A surface that mixes exposed aromatic and aliphatic side chains with polar groups poses a double problem: a binder has to cover the greasy parts without leaving buried hydrogen-bond donors and acceptors unpaired. The site on small ribosomal subunit protein uS11 was such a surface, built from strands, loops and helices.

Target sequence: MAKEIKKTLNTGRIYITASFNNTLVTITDQNGQVMFWGSTGLSGFKGARKSTPYAATTAIENAVKKAKEAGLTSVQVFIKGPGAGRDAVLGVVRSQGLKVTSLADISPMAHNGPRPSKRRKGK

Starting 82-residue minibinder: SEQEELKEKIRKFAERALKELKKTGDKKKAKRSLRRIKRMAKKLDLSEEDREDLNILLDIGIKSKNSSPIEKMFEFIIEVLQ

Modelled complex:
Amino acid sequence: MAKEIKKTLNTGRIYITASFNNTLVTITDQNGQVMFWGSTGLSGFKGARKSTPYAATTAIENAVKKAKEAGLTSVQVFIKGPGAGRDAVLGVVRSQGLKVTSLADISPMAHNGPRPSKRRKGK
Amino acid sequence: SEQEELKEKIRKFAERALKELKKTGDKKKAKRSLRRIKRMAKKLDLSEEDREDLNILLDIGIKSKNSSPIEKMFEFIIEVLQ
Repeated sequence: MAKEIKKTLNTGRIYITASFNNTLVTITDQNGQVMFWGSTGLSGFKGARKSTPYAATTAIENAVKKAKEAGLTSVQVFIKGPGAGRDAVLGVVRSQGLKVTSLADISPMAHNGPRPSKRRKGK
Repeated sequence: SEQEELKEKIRKFAERALKELKKTGDKKKAKRSLRRIKRMAKKLDLSEEDREDLNILLDIGIKSKNSSPIEKMFEFIIEVLQ
């Protein structure tokens, strides 16, 4: 039954990348295949906007709604990056009725602050 | 301006690639179009953080095996480069 298998039937994965300027969400099946995704935008093209909890919420709501329409009910959540959208996105996932079966922080830079390609000391 | 001309070139290329993907369903060709967009975008004047974010976004489309996320990626590119 490899053909015609519905992707995201019951379980899937949500990857959240929360940079300082943008929040990106991808929703995959159990094999890691991207089914849906959303983003708060790309601030360099529309001026300097920051990823706020509200903007991250909106980007996630649309992607999660589509995933639920495709049958998704339970997710593993993987979070990367320190951006403001981290907690807001998790709240949306739960408020939309998805059961979070696991939560992992996969940030490559640990808790001494974010490290983009250029690092800042102090301000 | 050279930057505005480049944005317009990328946007129009993405529009053509989206139409072609919707008509043919050829995901491999669409992914090649995304890789070309990634090469053209190297000439855009972006901050390091925005370039990193753009690269992550494009890689989602390039690595996808489904048409819907790829179509959404072209639509996103068209929108942000308007």

All structures and changes in binding described here were computed, and none was measured. Each mutant was compared with the parent, the best design up to that point, and only improvements were carried forward.

The first mutant combined E52F, M73R and V80I. The binder's Glu52 had no stable contact, while Met73 lay on target Trp37 and Val80 on target Phe45. Predicted affinity fell sharply, and no reliable complex emerged. Replacing a nonpolar contact with a charge may have hurt, but the mutations were not separated.

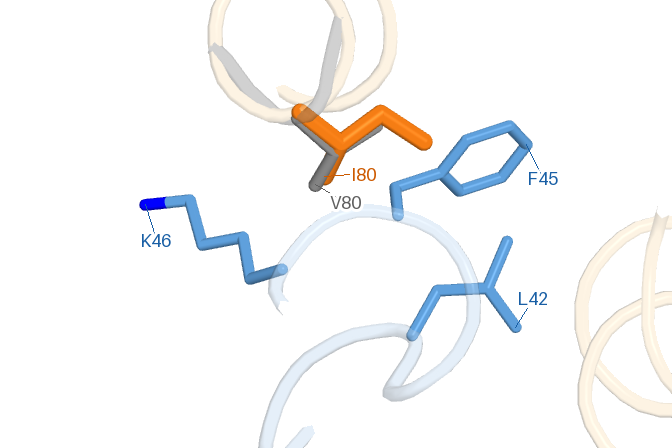
V80I overlaid on the parent's pose near target Leu42 and Phe45, with the old side chain gray, the new one orange and target residues blue. Dashes in these pictures mark polar contacts in a single prediction; some don't hold up in repeat predictions, and the text doesn't count them.

D50P replaced a helix 3 aspartate that hydrogen-bonded to target Ser43 and the Gly44 backbone. Computed binding went down steeply, leaving the binder's placement uncertain. Proline cannot make those side-chain bonds and probably also disturbed the helix.

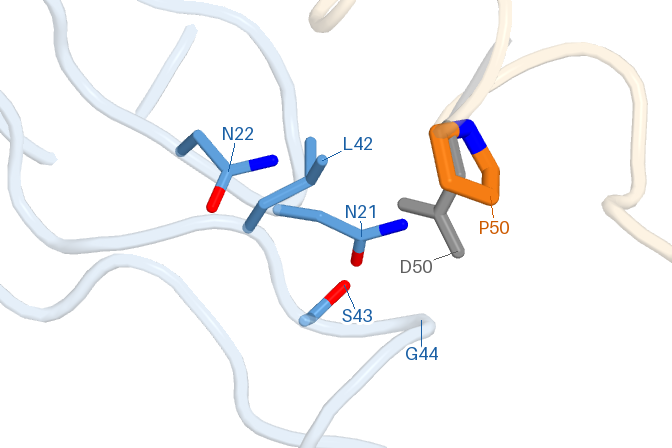
D50P overlaid on the parent's pose near target Ser43 and Gly44.

N66Y changed a loop asparagine that hydrogen-bonded to the backbone of target Val34. Predicted affinity rose, and this mutant became the parent. The tyrosine hydrogen-bonded to target Asp29 and rested on Met35, while binder Asp50 gained contacts with target Leu42 and Ser43. A ring tipped with a hydroxyl seemed to suit neighboring nonpolar and acidic groups.

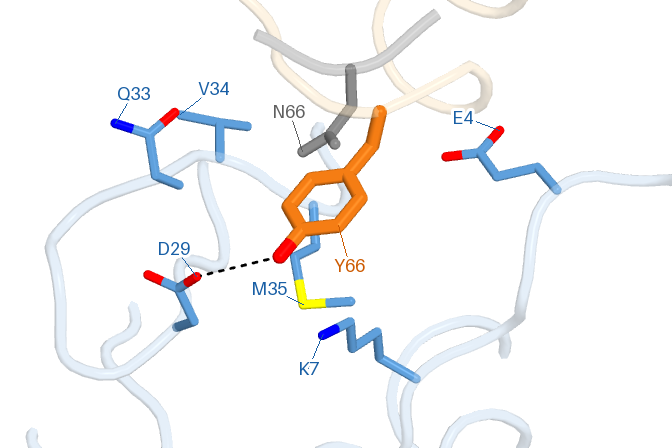
N66Y with target Asp29, Val34 and Met35.

In helix 4, P69V replaced a proline that touched target Val34 and Met35 and made a backbone hydrogen bond to Trp37. Computed binding was essentially unchanged. Valine kept only the Met35 contact, and other contacts shifted in both directions, perhaps offsetting the loss.

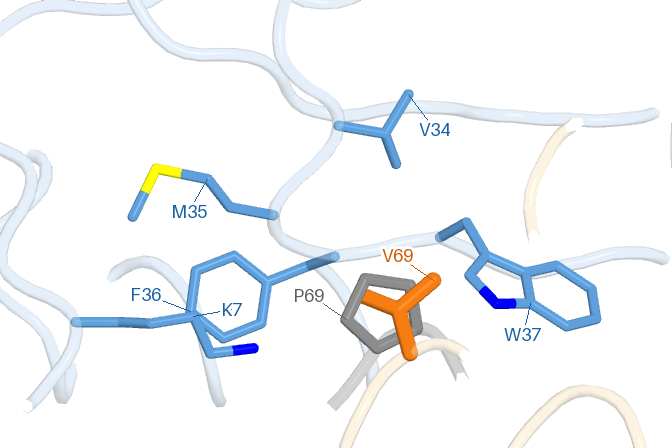
P69V with target Val34, Met35 and Trp37.

L46Y enlarged a loop residue lying against target Phe45. The mutant was predicted to bind more weakly. Tyrosine still met Phe45, and although binder Asp50 lost touch with target Leu42, the contacts offered no clear explanation.

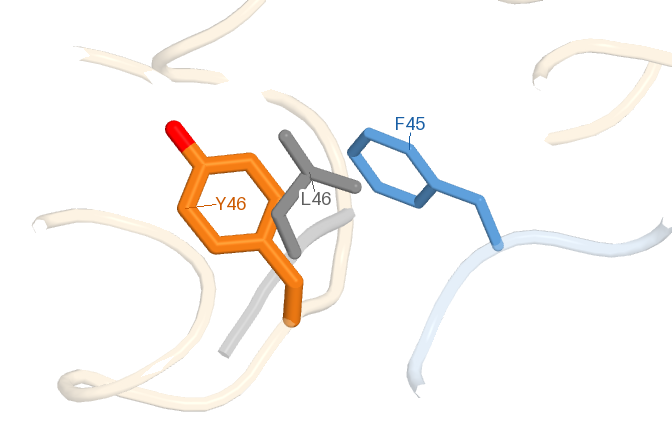
L46Y with target Phe45.

K72Q neutralized a helix 4 lysine that leaned on target Trp37. The calculation favored it, and it joined N66Y in the parent. Glutamine touched target Phe36, Trp37 and Lys66 and hydrogen-bonded to the Trp37 backbone, though some contacts elsewhere lapsed. The new bond probably helped, as may the removal of a positive charge near target Lys66.

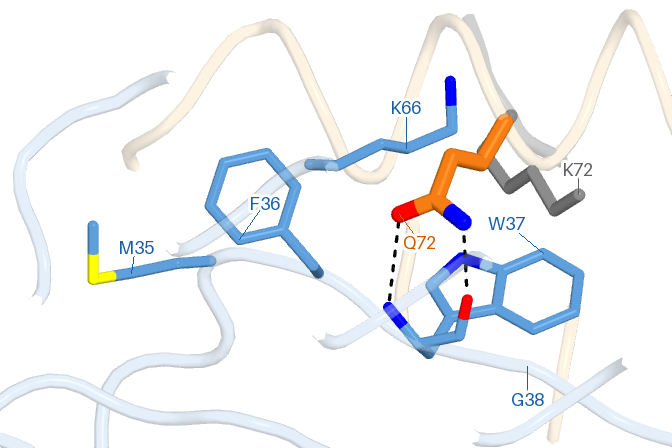
K72Q with target Phe36, Trp37 and Lys66.

L57K, S68I and P69W came together. Leu57 had covered target Trp37 and Ser39, Ser68 had bonded to the target's Met35 backbone and touched Phe36, and Pro69 had met target Val34, Met35 and Trp37. This was a far poorer predicted binder, with no dependable pose. Added charge and bulk may both have been hard to fit around Trp37.

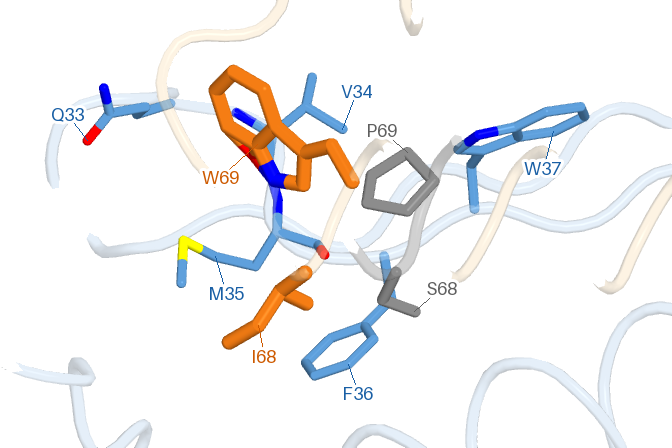
P69W and S68I with target Val34, Met35, Phe36 and Trp37.

S68M alone removed the hydroxyl from that serine, next to target Met35 and Phe36. Predicted affinity held about level. Methionine kept the Phe36 contact without the backbone bond, suggesting that this bond was dispensable or that shifts elsewhere compensated.

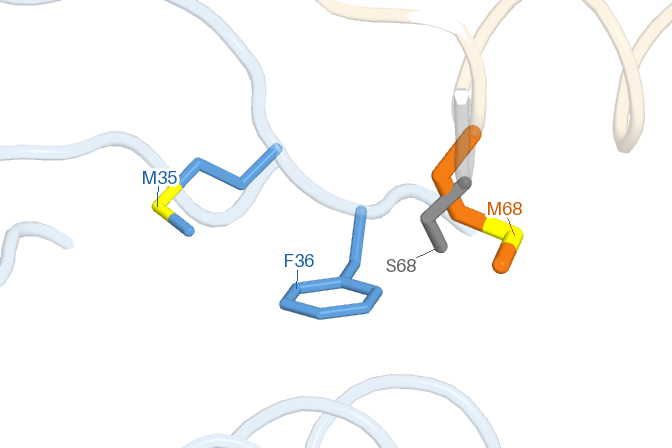
S68M with target Met35 and Phe36.

The next mutant carried K63Q, F76R and E79Q. Lys63 had no lasting contact, Phe76 sat on target Trp37 and Leu42, and Glu79 grazed target Gly47. Computed binding went up, and all three entered the parent. Arg76 stayed on Trp37 and hydrogen-bonded to the target's Ser39 backbone, whereas Gln63 stayed clear and Gln79 only brushed target Lys46. Binder Asp53 also regained a bond to target Asn22. Arginine offered a plausible explanation, but the mutations were not tested singly.

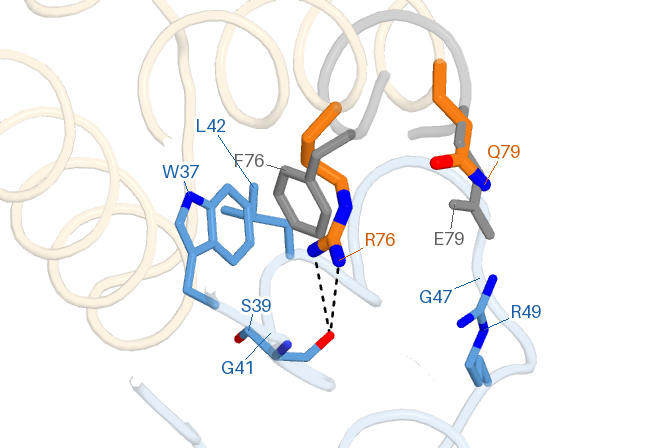
F76R and E79Q with target Trp37, Ser39, Leu42 and Gly47.

I60E, P69V and Q72V altered three neighbors of target Trp37. Ile60 also touched target Leu24 and Val34, Pro69 lay on Val34 and Met35, and Gln72 bonded to the Trp37 backbone. The calculation strongly disfavored the set and gave no trustworthy pose. Since P69V had been tolerated earlier, suspicion fell on the carboxylate in a nonpolar patch and on the replacement of the glutamine.

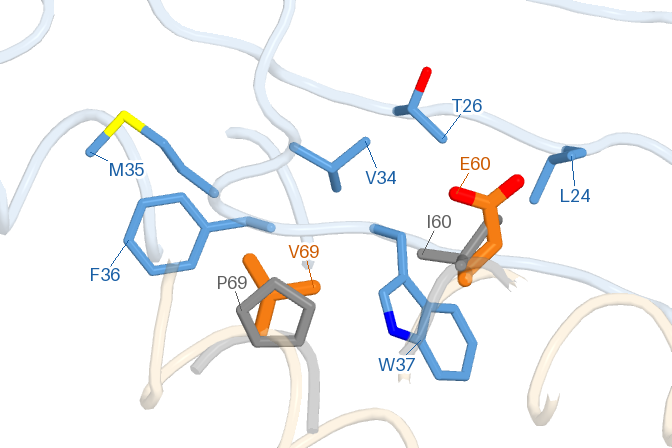
I60E and P69V overlaid on the parent's pose near target Leu24, Val34 and Trp37.

Q72I changed only the glutamine that lay on target Trp37 and bonded to its backbone. Predicted affinity dropped steeply, and the binder could not be placed reliably. Lysine had held a pose without that bond, so isoleucine's branched, wholly nonpolar side chain probably added a penalty of its own.

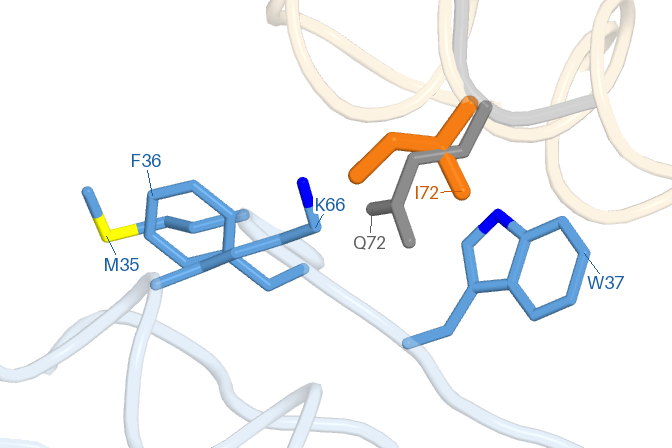
Q72I overlaid on the parent's pose near target Phe36, Trp37 and Lys66.

P69A, Q72D and R76E replaced the proline on target Val34 and Met35 and the side chains bonded to the target backbone at Trp37 and Ser39. The mutant was predicted to bind much more weakly. Ala69 preserved the proline's contacts and added a backbone bond to Met35, and Asp72 formed a salt bridge with target Lys66. Both acids still touched Trp37, but neither bonded to the target backbone, a loss that may have outweighed the gains.

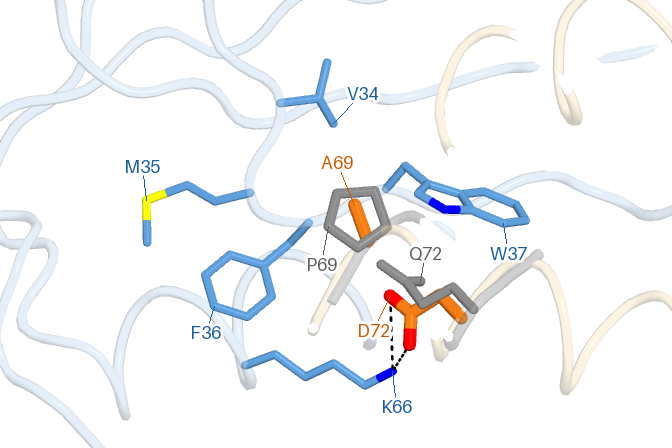
P69A and Q72D with target Met35, Trp37 and Lys66.

D53N removed the charge from a helix 3 residue that hydrogen-bonded to target Asn22 and touched Gly41 and Leu42. The calculation showed no real preference. Asparagine retained the Asn22 bond and the Gly41 contact, so the charge itself appeared unnecessary.

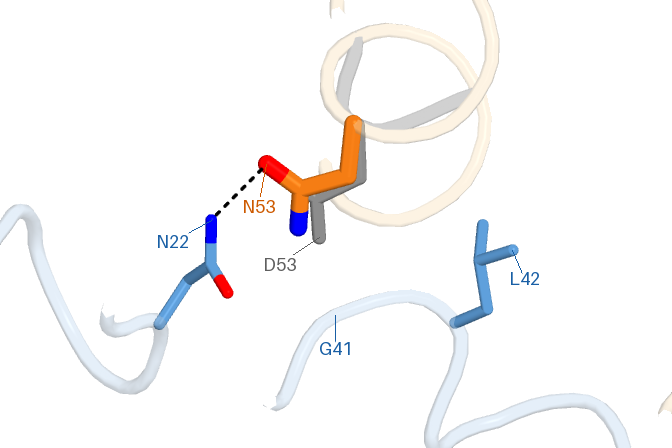
D53N with target Asn22, Gly41 and Leu42.

L57Y, Q72R and V80I enlarged the leucine on target Trp37, Ser39 and Leu42, the glutamine bonded to Trp37, and the valine on Phe45. Computed binding fell far below the parent's, with no convincing complex. Crowding around Trp37 was one possible cause.

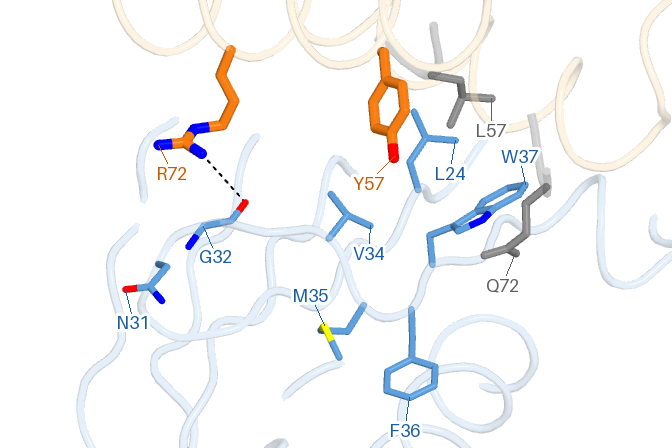
L57Y and Q72R with target Leu24, Val34 and Trp37.

L46M, K65S and Q72L changed residues that met target Phe45, Gln33 and Trp37, respectively. The result was a much poorer predicted binder whose pose was unresolved. Leucine at 72, like isoleucine, lacked a hydrogen-bonding side chain, though the loop mutations could also have contributed.

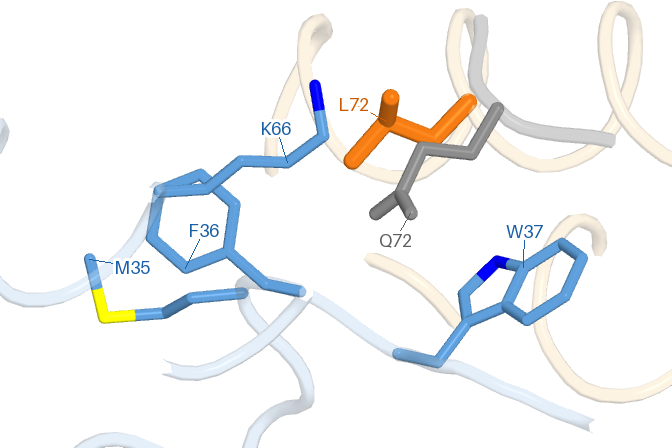
Q72L overlaid on the parent's pose near target Phe36 and Trp37.

Another mutant joined L57Y, P69A and Q79E. Leu57 had touched target Trp37, Ser39 and Leu42, Pro69 had rested on target Val34 and Met35, and Gln79 had skimmed target Lys46. Predicted affinity fell heavily, and no secure pose remained. Both mutants containing Tyr57 had now lost their pose, hinting at limited room there without isolating the cause.

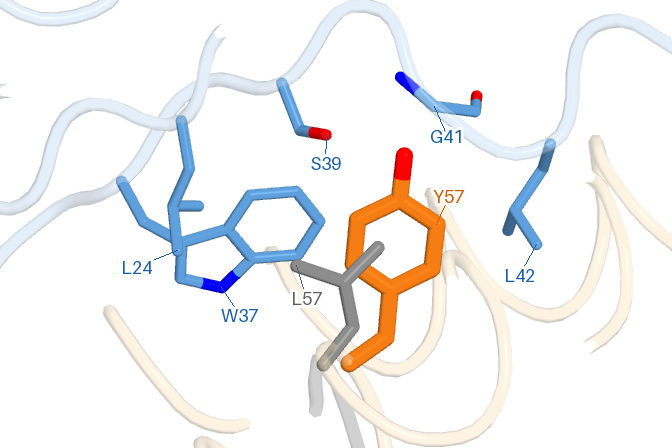
L57Y overlaid on the parent's pose near target Trp37, Ser39 and Leu42.

I56L, R76Y and Q79Y replaced the arginine engaging target Trp37 and Ser39, plus two residues that scarcely reached target Leu24 and Lys46. Computed binding went down markedly. Leu56 settled onto Leu24, Tyr79 remained peripheral, and Tyr76 covered target Trp37, Gly41 and Leu42, while binder Leu57 lost its Leu42 contact. The missing Ser39 bond may have mattered, as the earlier Phe76 parent had also lacked it and been less favored.

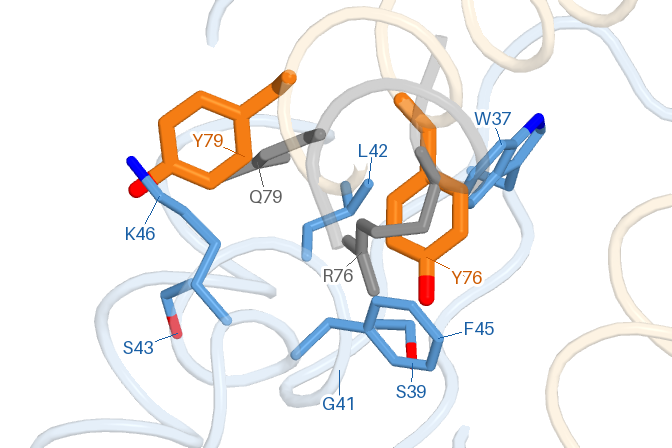
R76Y and Q79Y with target Trp37, Ser39, Leu42 and Lys46.

L46W, D53H and Q72L altered the leucine on target Phe45 and the residues hydrogen-bonded to target Asn22 and Trp37. The combination was strongly disfavored by the calculation, which settled on no reliable pose. Earlier single mutants cast suspicion on both an aromatic ring at 46 and an aliphatic residue at 72, while the histidine's part remained unknown.

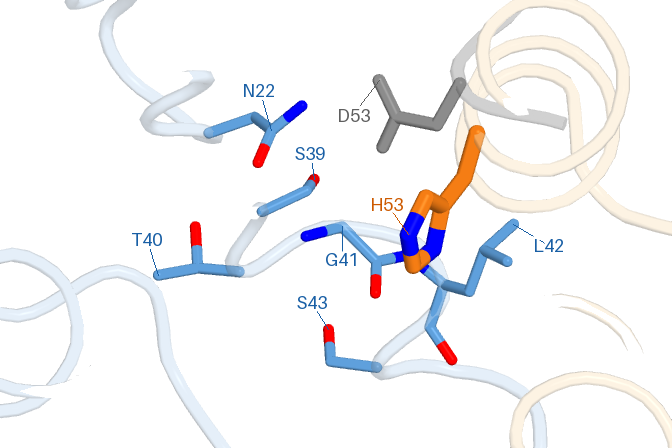
D53H overlaid on the parent's pose near target Asn22, Gly41 and Leu42.

The best design overall carried K63Q, N66Y, K72Q, F76R and E79Q. It was predicted to bind far more tightly than the start, with a confidently modelled interface.

Final sequence: SEQEELKEKIRKFAERALKELKKTGDKKKAKRSLRRIKRMAKKLDLSEEDREDLNILLDIGIQSKYSSPIEQMFERIIQVLQ

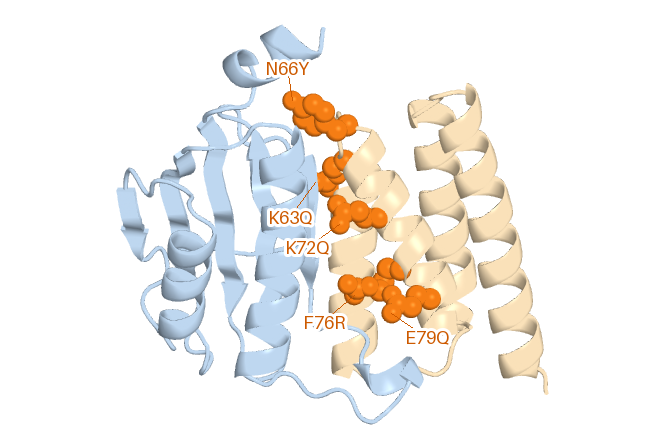
The final complex, with the target pale blue, the binder pale orange and side chains that differ from the start as orange spheres.

Taken together, the predictions favored a binder that surrounded target Trp37 with nonpolar side chains and hydrogen-bonded to the nearby backbone. Binder Leu57, Ile60, Pro69 and Met73 supplied that cover, Leu54 met target Leu42, and Leu46, Val80 and Leu81 flanked target Phe45. The preferred polar residues both packed and bonded: Tyr66 to target Asp29, Gln72 to the target's Trp37 backbone and, on evidence from combined mutations only, Arg76 to its Ser39 backbone. Binder Asp50 held the target's Gly44 backbone, and either aspartate or asparagine at 53 served target Asn22. Methionine at 68 and valine at 69 were each tolerated.

The predictions argued against proline at binder position 50, tyrosine at 46 and isoleucine at 72. Less directly, they disfavored charges at 57, 60 or 73, a large ring at 57, and other replacements at 72 or 76 that gave up the hydrogen bonds to the target backbone.